A proline wedged between the two cysteines of a CPDC motif marked the site on the target, an archaeal thioredoxin, where a nanobody (VHH) was modelled. All structures and binding outcomes here were predicted by computation, and none came from an experiment.

Target sequence: MIKLTKRNFEQVVENSQKPVVVIFAGEWCPDCNAIYPYFQHLEETYGEEITFARAHVTKEKEFWPRKFDFQYIPTFIFFKDGTIWKKFRDEGDIERIEEVIKQVIDRE

Starting nanobody: EVQLVESGGGQVETGGSLRLSCQASGSDAGKAPFAWFRQRPGKEREFVATILAKSGGTTYGSSVKGRFTISRDNAKSTVYLQMNSLKPEDTAVYYCYAFRGGSKSWGQGTQVTVSS

Predicted structure:
Amino acid sequence: MIKLTKRNFEQVVENSQKPVVVIFAGEWCPDCNAIYPYFQHLEETYGEEITFARAHVTKEKEFWPRKFDFQYIPTFIFFKDGTIWKKFRDEGDIERIEEVIKQVIDRE
Amino acid sequence: EVQLVESGGGQVETGGSLRLSCQASGSDAGKAPFAWFRQRPGKEREFVATILAKSGGTTYGSSVKGRFTISRDNAKSTVYLQMNSLKPEDTAVYYCYAFRGGSKSWGQGTQVTVSS
């Protein structure tokens, strides 16, 4: 899973030839930790068709939340052609993420 | 809004088994994904297993995969962790965790001690 940073954001997200799903997560985030293994499993299944990335929020507390207008972690943002296609709030329902992955892939 | 109570911890010898229980209560207890975490002595809390609410799909931490099994009984609002082939490094406080949008709950923890 790609580690998303300010430095690589353009290449990973804006210049991507595939849809991108980013998990915005942090240190001491139980919800994040509970879903990472399943998110990795989704990458194994769909990784040829969608790029998976993780952005760390705790160290740069306000940069990502301010840039993408969210308050809670984990937050999932799907990008297509460099723009936001869909944004989830912190719901913890991993099954919705897989449904959205299938939707974004089907529209490629 | 989900309340969690763990039980089933105790002392067991290496190679032994224990079954932890986590009883959930609250209006949404059957609708949340559940996870087990553990905190080993001197370590940060780490992921053990997750079970999804809708599909029942499961995932495991690499150190417990093949030895531990998470399951749930929605009729009893209970999540289980079957721990087999226990090792001294499995000694930890085990926490049940429920998560869904806007509502997050931890149990109080149950101690598991595996003697050599």
């Amino acid at each position: 899973m790609i580690k998303l940073t300010k430095r690589n954001f353009e290449q990973v997200v804006e210049n991507s030839q595939k849809p991108v799903v980013v998990i915005f997560a942090g240190e001491w985030c139980p919800d994040c930790n509970a879903i990472y293994p399943y998110f990795q499993h989704l990458e194994e299944t769909y990784g040829e068709e969608i790029t998976f990335a993780r952005a760390h929020v705790t160290k740069e507390k306000e940069f990502w939340p301010r840039k993408f207008d969210f308050q809670y972690i984990p937050t999932f943002i799907f990008f297509k052609d460099g723009t936001i296609w869909k944004k989830f709030r912190d719901e913890g329902d991993i099954e919705r993420i897989e449904e959205v992955i299938k939707q974004v892939i089907d529209r490629e | 809004e989900v309340q969690l109570v763990e039980s089933g911890g105790g002392q067991v010898e290496t190679g032994g088994s224990l079954r932890l229980s986590c009883q959930a209560s609250g209006s949404d207890a059957g609708k949340a994904p559940f996870a087990w975490f553990r905190q080993r002595p001197g370590k940060e809390r780490e992921f053990v297993a997750t079970i999804l609410a809708k599909s029942g799909g499961t995932t495991y931490g690499s150190s417990v995969k093949g030895r531990f099994t998470i399951s749930r009984d929605n009729a009893k609002s209970t999540v289980y962790l079957q721990m087999n082939s226990l090792k001294p490094e499995d000694t930890a406080v085990y926490y049940c965790y429920a998560f869904r949008g806007g509502s997050k709950s931890w149990g109080q923890g149950t101690q598991v001690t595996v003697s050599s």

Numbering runs sequentially along each chain and follows no antibody scheme. At the start, the binder's F37, Y97 and W106 surrounded that proline, P30, while CDR2 reached the target's Y38, I94 and E95. Each mutant was made from the current lead, the best design up to that point.

## Mutant 1: P33N and R100K

The binder's P33 in CDR1 and R100 in CDR3 each only grazed target G92. Together, P33N and R100K were predicted to be beneficial, and this mutant became the current lead. K100 packed against G92, binder N33 brushed G92 and I94, and binder K54 gained a salt bridge to target D93, although some framework packing was lost. A closer fit to this target loop may have helped, but neither replacement was tested alone.

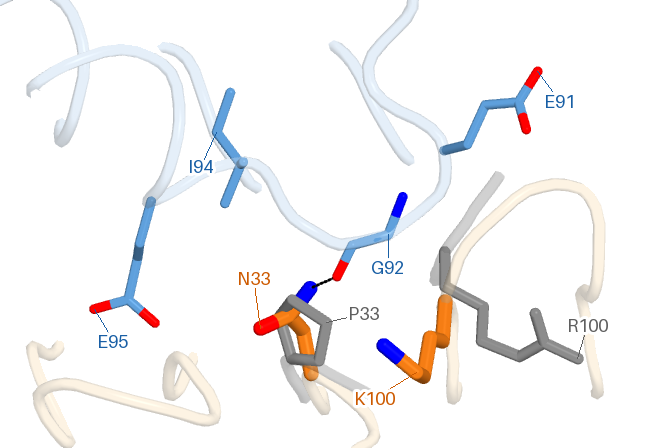
R100K and P33N near target E91, G92, I94 and E95, with old side chains gray, new ones orange and target residues blue. These views use one predicted model apiece and draw its polar contacts as dashes; the description keeps to bonds found in a majority of the models.

## Mutant 2: T50V and F99S

T50V replaced a CDR2 threonine that touched target A34 and hydrogen-bonded to its backbone, and F99S replaced a CDR3 ring lying on target D31, A34 and I35. Computed binding went down sharply. The nanobody could not be placed reliably, perhaps because a hydroxyl and a broad nonpolar surface had gone at once.

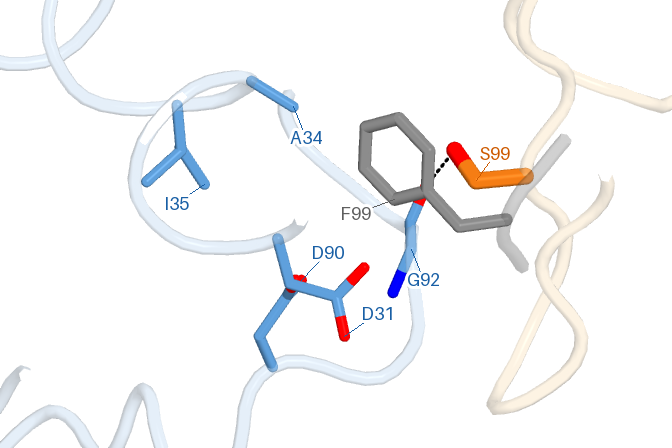
F99S beside target D31, A34, I35, D90 and G92.

## Mutant 3: A53N

A53N enlarged a CDR2 alanine that had skimmed target E95. It was predicted to be neutral and was not kept. N53 found no lasting partner, while framework E44 picked up contact with target W28. This side chain probably contributed little to the interface.

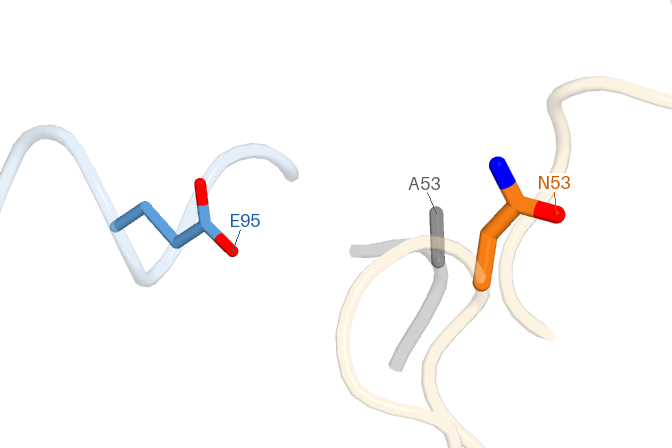
A53N near target E95.

## Mutant 4: T59D

In CDR2, T59 rested on target P37. The predicted effect of T59D was negative, so the current lead stood. D59 still packed on P37, and the contacts did not explain the drop, though a carboxylate may have been costly to hold against a nonpolar ring.

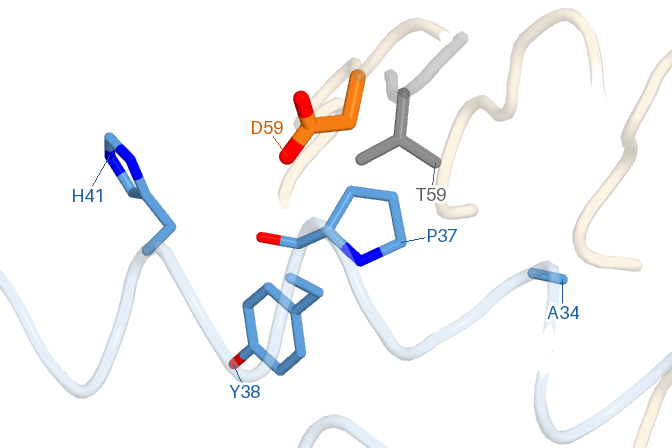
T59D with target A34, P37, Y38 and H41.

## Mutant 5: L52G

L52G removed the CDR2 side chain nestled among target Y38, I94 and E95. This was predicted to be strongly deleterious, and no dependable complex emerged. Leucine likely supplied hydrophobic packing between two target helices, and glycine may also have loosened the binder's loop.

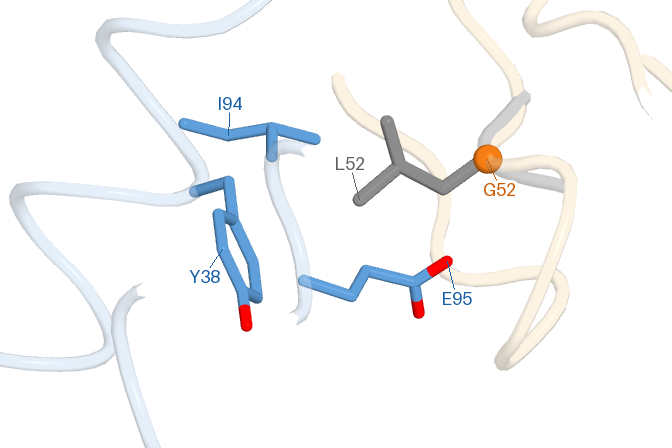
L52G laid onto the earlier design's pose, with target Y38, I94 and E95.

## Mutant 6: F99Y

F99Y added a hydroxyl to the binder ring that covered target D31, A34 and I35. The predicted effect was large and negative, and the binding orientation became uncertain. The ring's tip may have had no room for an extra atom, or no partner for a polar group.

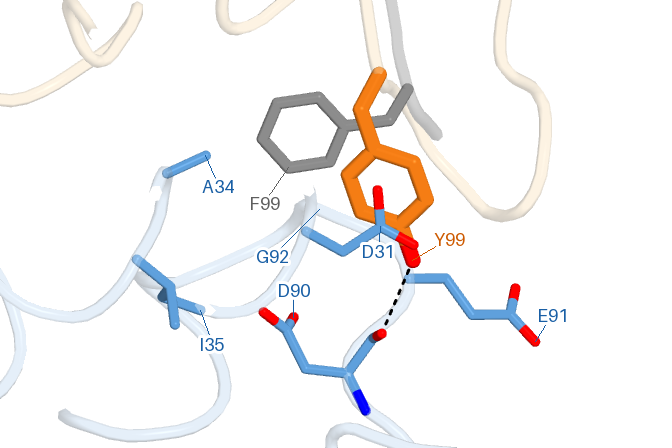
F99Y among target D31, A34, I35, D90, E91 and G92.

## Mutant 7: T59D and Y97N

T59D, at the contact with target P37, was paired with Y97N in CDR3, where tyrosine had packed on target P30 and D31 and hydrogen-bonded to D31. Computed binding fell steeply, with no trustworthy placement. Because T59D alone had cost less, shortening Y97 probably added to the damage.

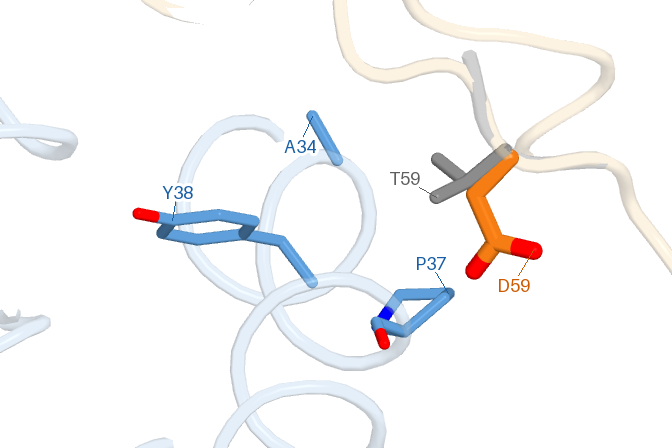
T59D superimposed on the earlier design's pose, with target A34, P37 and Y38.

## Mutant 8: F99L

F99L exchanged the binder's aromatic contact with target D31, A34 and I35 for a branched aliphatic side chain. The replacement was predicted to be highly deleterious, and the complex was poorly defined. Hydrophobicity alone seemed insufficient, which suggested that the ring's flat shape or reach mattered.

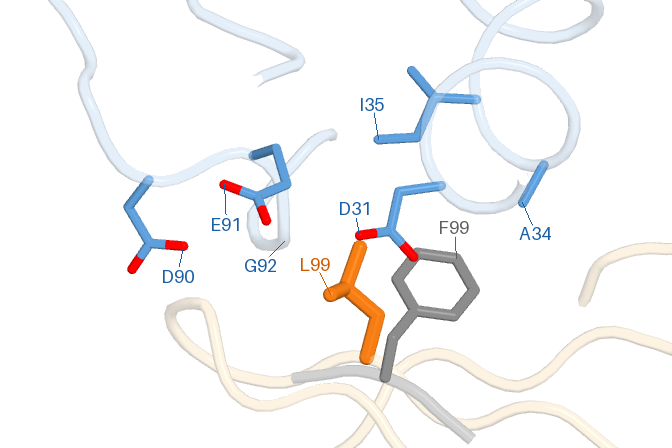
F99L alongside target D31, A34, I35, D90, E91 and G92.

## Mutant 9: K104R

K104R kept the positive charge of a CDR3 residue that lay against target D31. Computed binding was essentially unchanged, and the lysine stayed. R104 formed a salt bridge with D31, while binder E44 and T59 gained contacts with target W28 and Y38, respectively. The cost of stripping water from the paired charges may have offset their attraction.

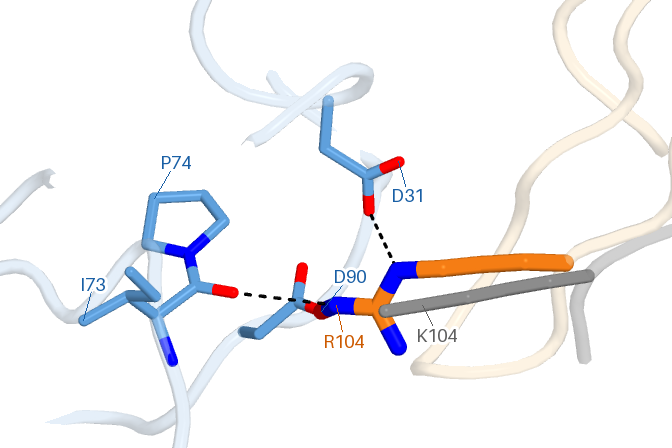
K104R with target D31, I73, P74 and D90.

## Mutant 10: T50W and F99N

T50W put a bulky ring where the binder had hydrogen-bonded to the backbone of target A34, and F99N put an amide where it had packed on D31, A34 and I35. The predicted effect was severely negative. No convincing arrangement was found; crowding at position 50, lost packing at 99, or both could have been responsible.

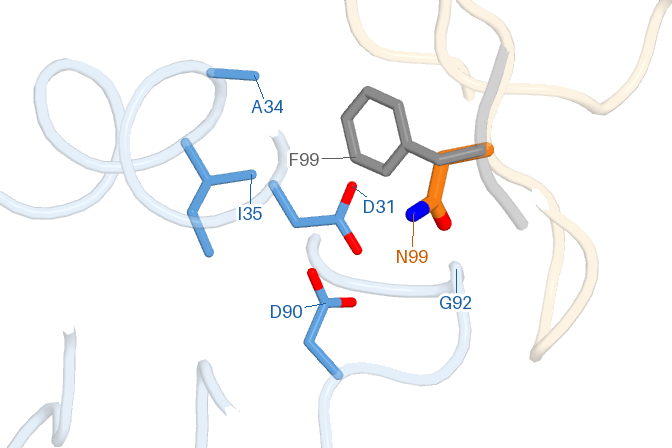
F99N laid onto the earlier design's pose, with target D31, A34, I35, D90 and G92.

## Mutant 11: T50I and S55G

T50I and S55G each removed a CDR2 hydroxyl. T50 had bonded to the backbone of target A34, and S55 had held target E95 through both backbone and side chain. Computed binding dropped a long way, leaving the interface unresolved. Lost hydrogen bonds were a plausible cause, though the two replacements could not be separated.

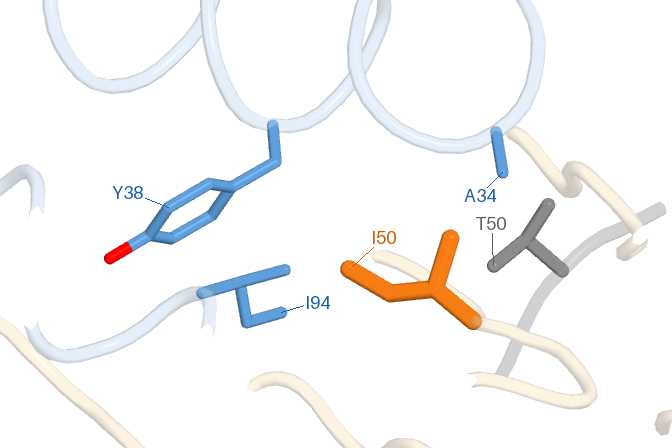
T50I near target A34, Y38 and I94.

## Mutant 12: K54R

Before K54R, the CDR2 lysine formed a salt bridge with target D93 and used its backbone to hydrogen-bond to E95. Computed binding went up, making this the current lead. R54 kept both interactions, added a salt bridge to target E99 and packed on E95, while binder F47 regained target P37. Arginine's broad charged group probably spanned the acidic patch better, despite the like charge of target R96 nearby.

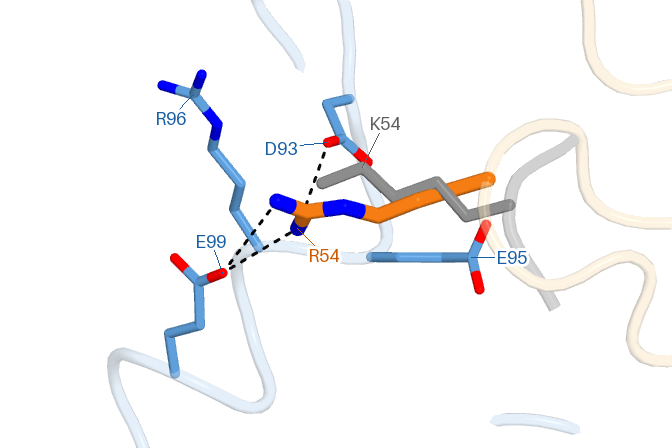
K54R among target D93, E95, R96 and E99.

## Mutant 13: F34Y, S55T and G101S

F34Y changed a CDR1 residue with no steady target contact, S55T changed the serine bonded to target E95, and G101S changed a CDR3 glycine whose backbone bonded to target D90. The combination was predicted to be very deleterious. S101 kept its bond and Y34 stayed off the target, but T55 let go of E95. Binder R54 also lost D93, and K100 lost its packing on G92. Threonine's extra methyl may have disturbed CDR2, although no replacement was isolated.

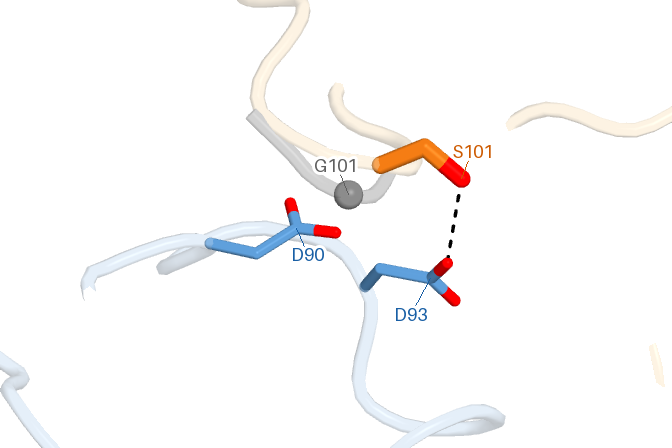
G101S near target D90 and D93, with the old binder laid onto the new pose.

## Mutant 14: Y97Q

Y97Q replaced the binder tyrosine that leaned on target P30 and D31 and hydrogen-bonded to the latter. Its predicted effect was strongly negative, and the nanobody had no well-defined position. Glutamine can form hydrogen bonds, but it likely lacked the reach and the flat face that suited the proline.

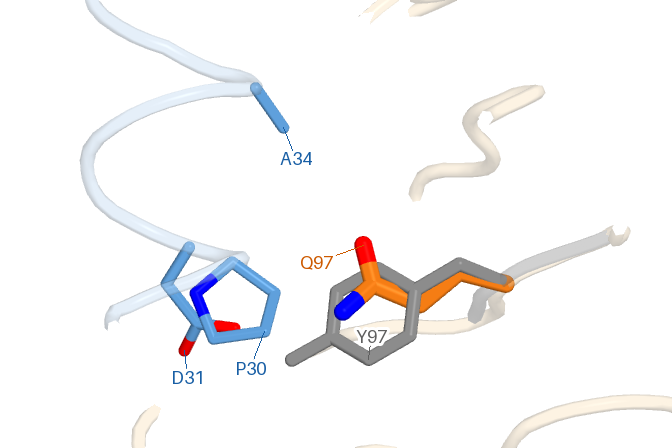
Y97Q overlaid on the earlier design's pose, with target P30, D31 and A34.

## Mutant 15: S55W and G102H

S55W enlarged the binder serine bonded to target E95, and G102H enlarged a CDR3 glycine that just reached target D90. Computed binding went down heavily. H102 still grazed D90, but W55 made no lasting contact. Binder R54 lost its D93 salt bridge and its backbone bond to E95, and K100 stopped packing on G92. The added bulk may have pushed both loops out of place.

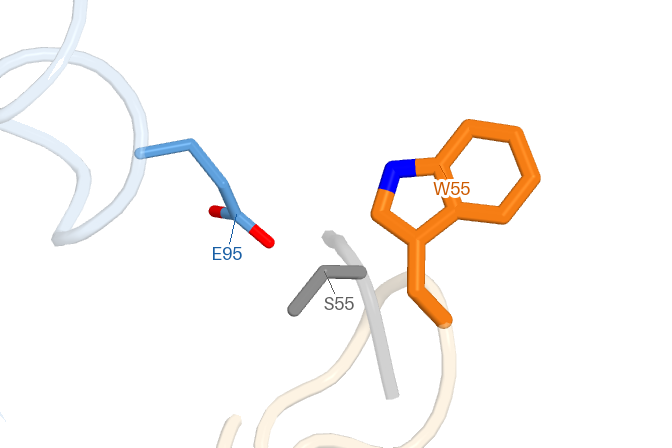
S55W beside target E95.

## Mutant 16: R54Y, S55R and G101S

R54Y replaced the binder arginine bridging target D93 and E99, S55R the serine holding E95, and G101S the glycine bonded to D90. They were jointly predicted to be severely deleterious, and the modelled complex was too uncertain to interpret. A positive charge moved one position along apparently could not stand in for the original arrangement, at least alongside G101S.

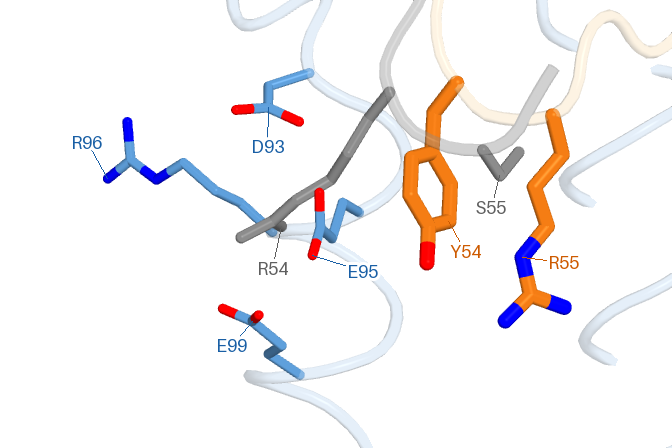
R54Y and S55R with target D93, E95, R96 and E99.

## Mutant 17: A29S, K100R and G102S

A29S altered a CDR1 residue with no regular target contact. K100R restored arginine where lysine had packed on target G92 and bonded to its backbone, and G102S altered the glycine skimming target D90. The predicted effect was positive, and all three were carried into the current lead. R100 made the same contacts as K100, and neither serine engaged the target steadily, so the contacts left the gain unexplained.

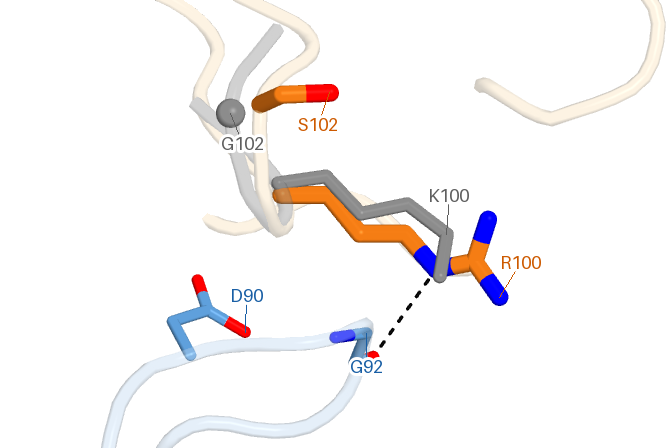
K100R and G102S near target D90 and G92.

## Mutant 18: T50H

T50H substituted an imidazole ring for the binder's small hydrogen-bonding side chain at the backbone of target A34. Computed binding plunged, and no reliable fit was obtained. Histidine is polar too, but it was probably too large to make the same close approach.

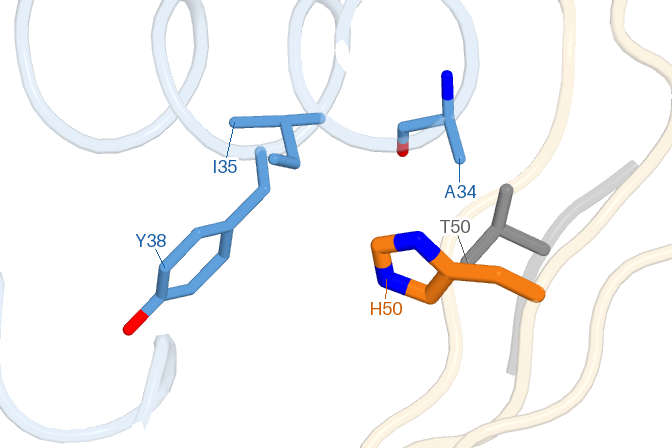
T50H beside target A34, I35 and Y38.

## Mutant 19: F99M and R100W

F99M and R100W changed CDR3 neighbours, the first packed on target D31 and A34, the second packed on and bonded to G92. The predicted effect was strongly negative, and the current lead was retained. M99 kept the same partners, but W100 only brushed G92. Binder R54 lost its bridge to E99, and G101 its bond to D90. Either replacement could have shifted the loop away from these polar contacts.

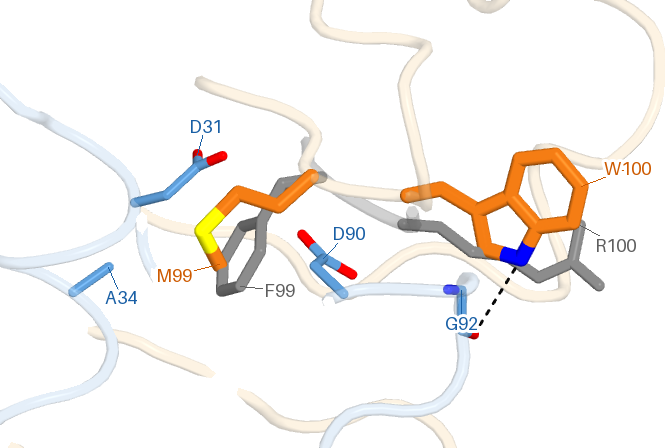
F99M and R100W with target D31, A34, D90 and G92.

## What the predictions favored

Mutant 17 was the best design overall, with far better predicted binding than the start and a confidently modelled interface. It carried A29S, P33N, K54R and G102S, position 100 having returned to arginine.

Final nanobody: EVQLVESGGGQVETGGSLRLSCQASGSDSGKANFAWFRQRPGKEREFVATILARSGGTTYGSSVKGRFTISRDNAKSTVYLQMNSLKPEDTAVYYCYAFRGSSKSWGQGTQVTVSS

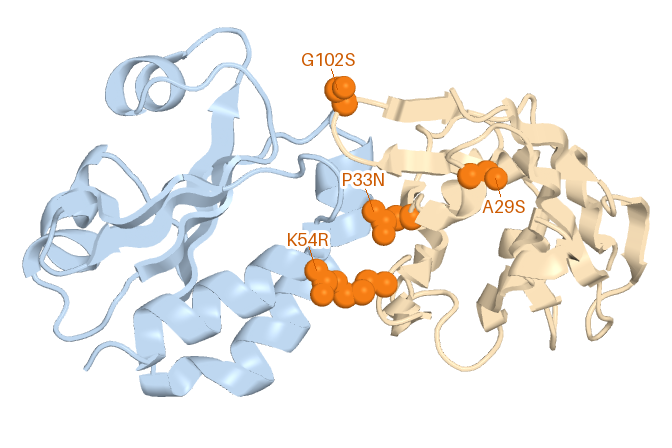
The whole final complex, with the target pale blue, the binder pale orange and side chains that differ from the start as orange spheres.

Along the target helix from P30 to Y38, the predictions favored closely fitted aromatic and hydrophobic side chains: binder Y97 on P30 and D31, F99 on D31 and A34, and L52 on Y38. The small, polar T50 bonded to the backbone of A34. Framework F37, F47 and W106 completed this surface but were never varied, and position 104 accepted lysine or arginine beside target D31.

Across the acidic stretch from target D90 to E99, they favored arginine at binder position 54 to bridge D93 and E99, with serine at 55 to hold E95. Arginine or lysine at 100 reached the backbone of target G92, and the backbone of G101 bonded to D90.

The predictions argued against removing the side chain of binder L52, putting an amide at 97, aspartate at 59 or histidine at 50, and exchanging F99 even for tyrosine or leucine. Every mutant that replaced S55 also lost much computed binding, though each carried other replacements as well.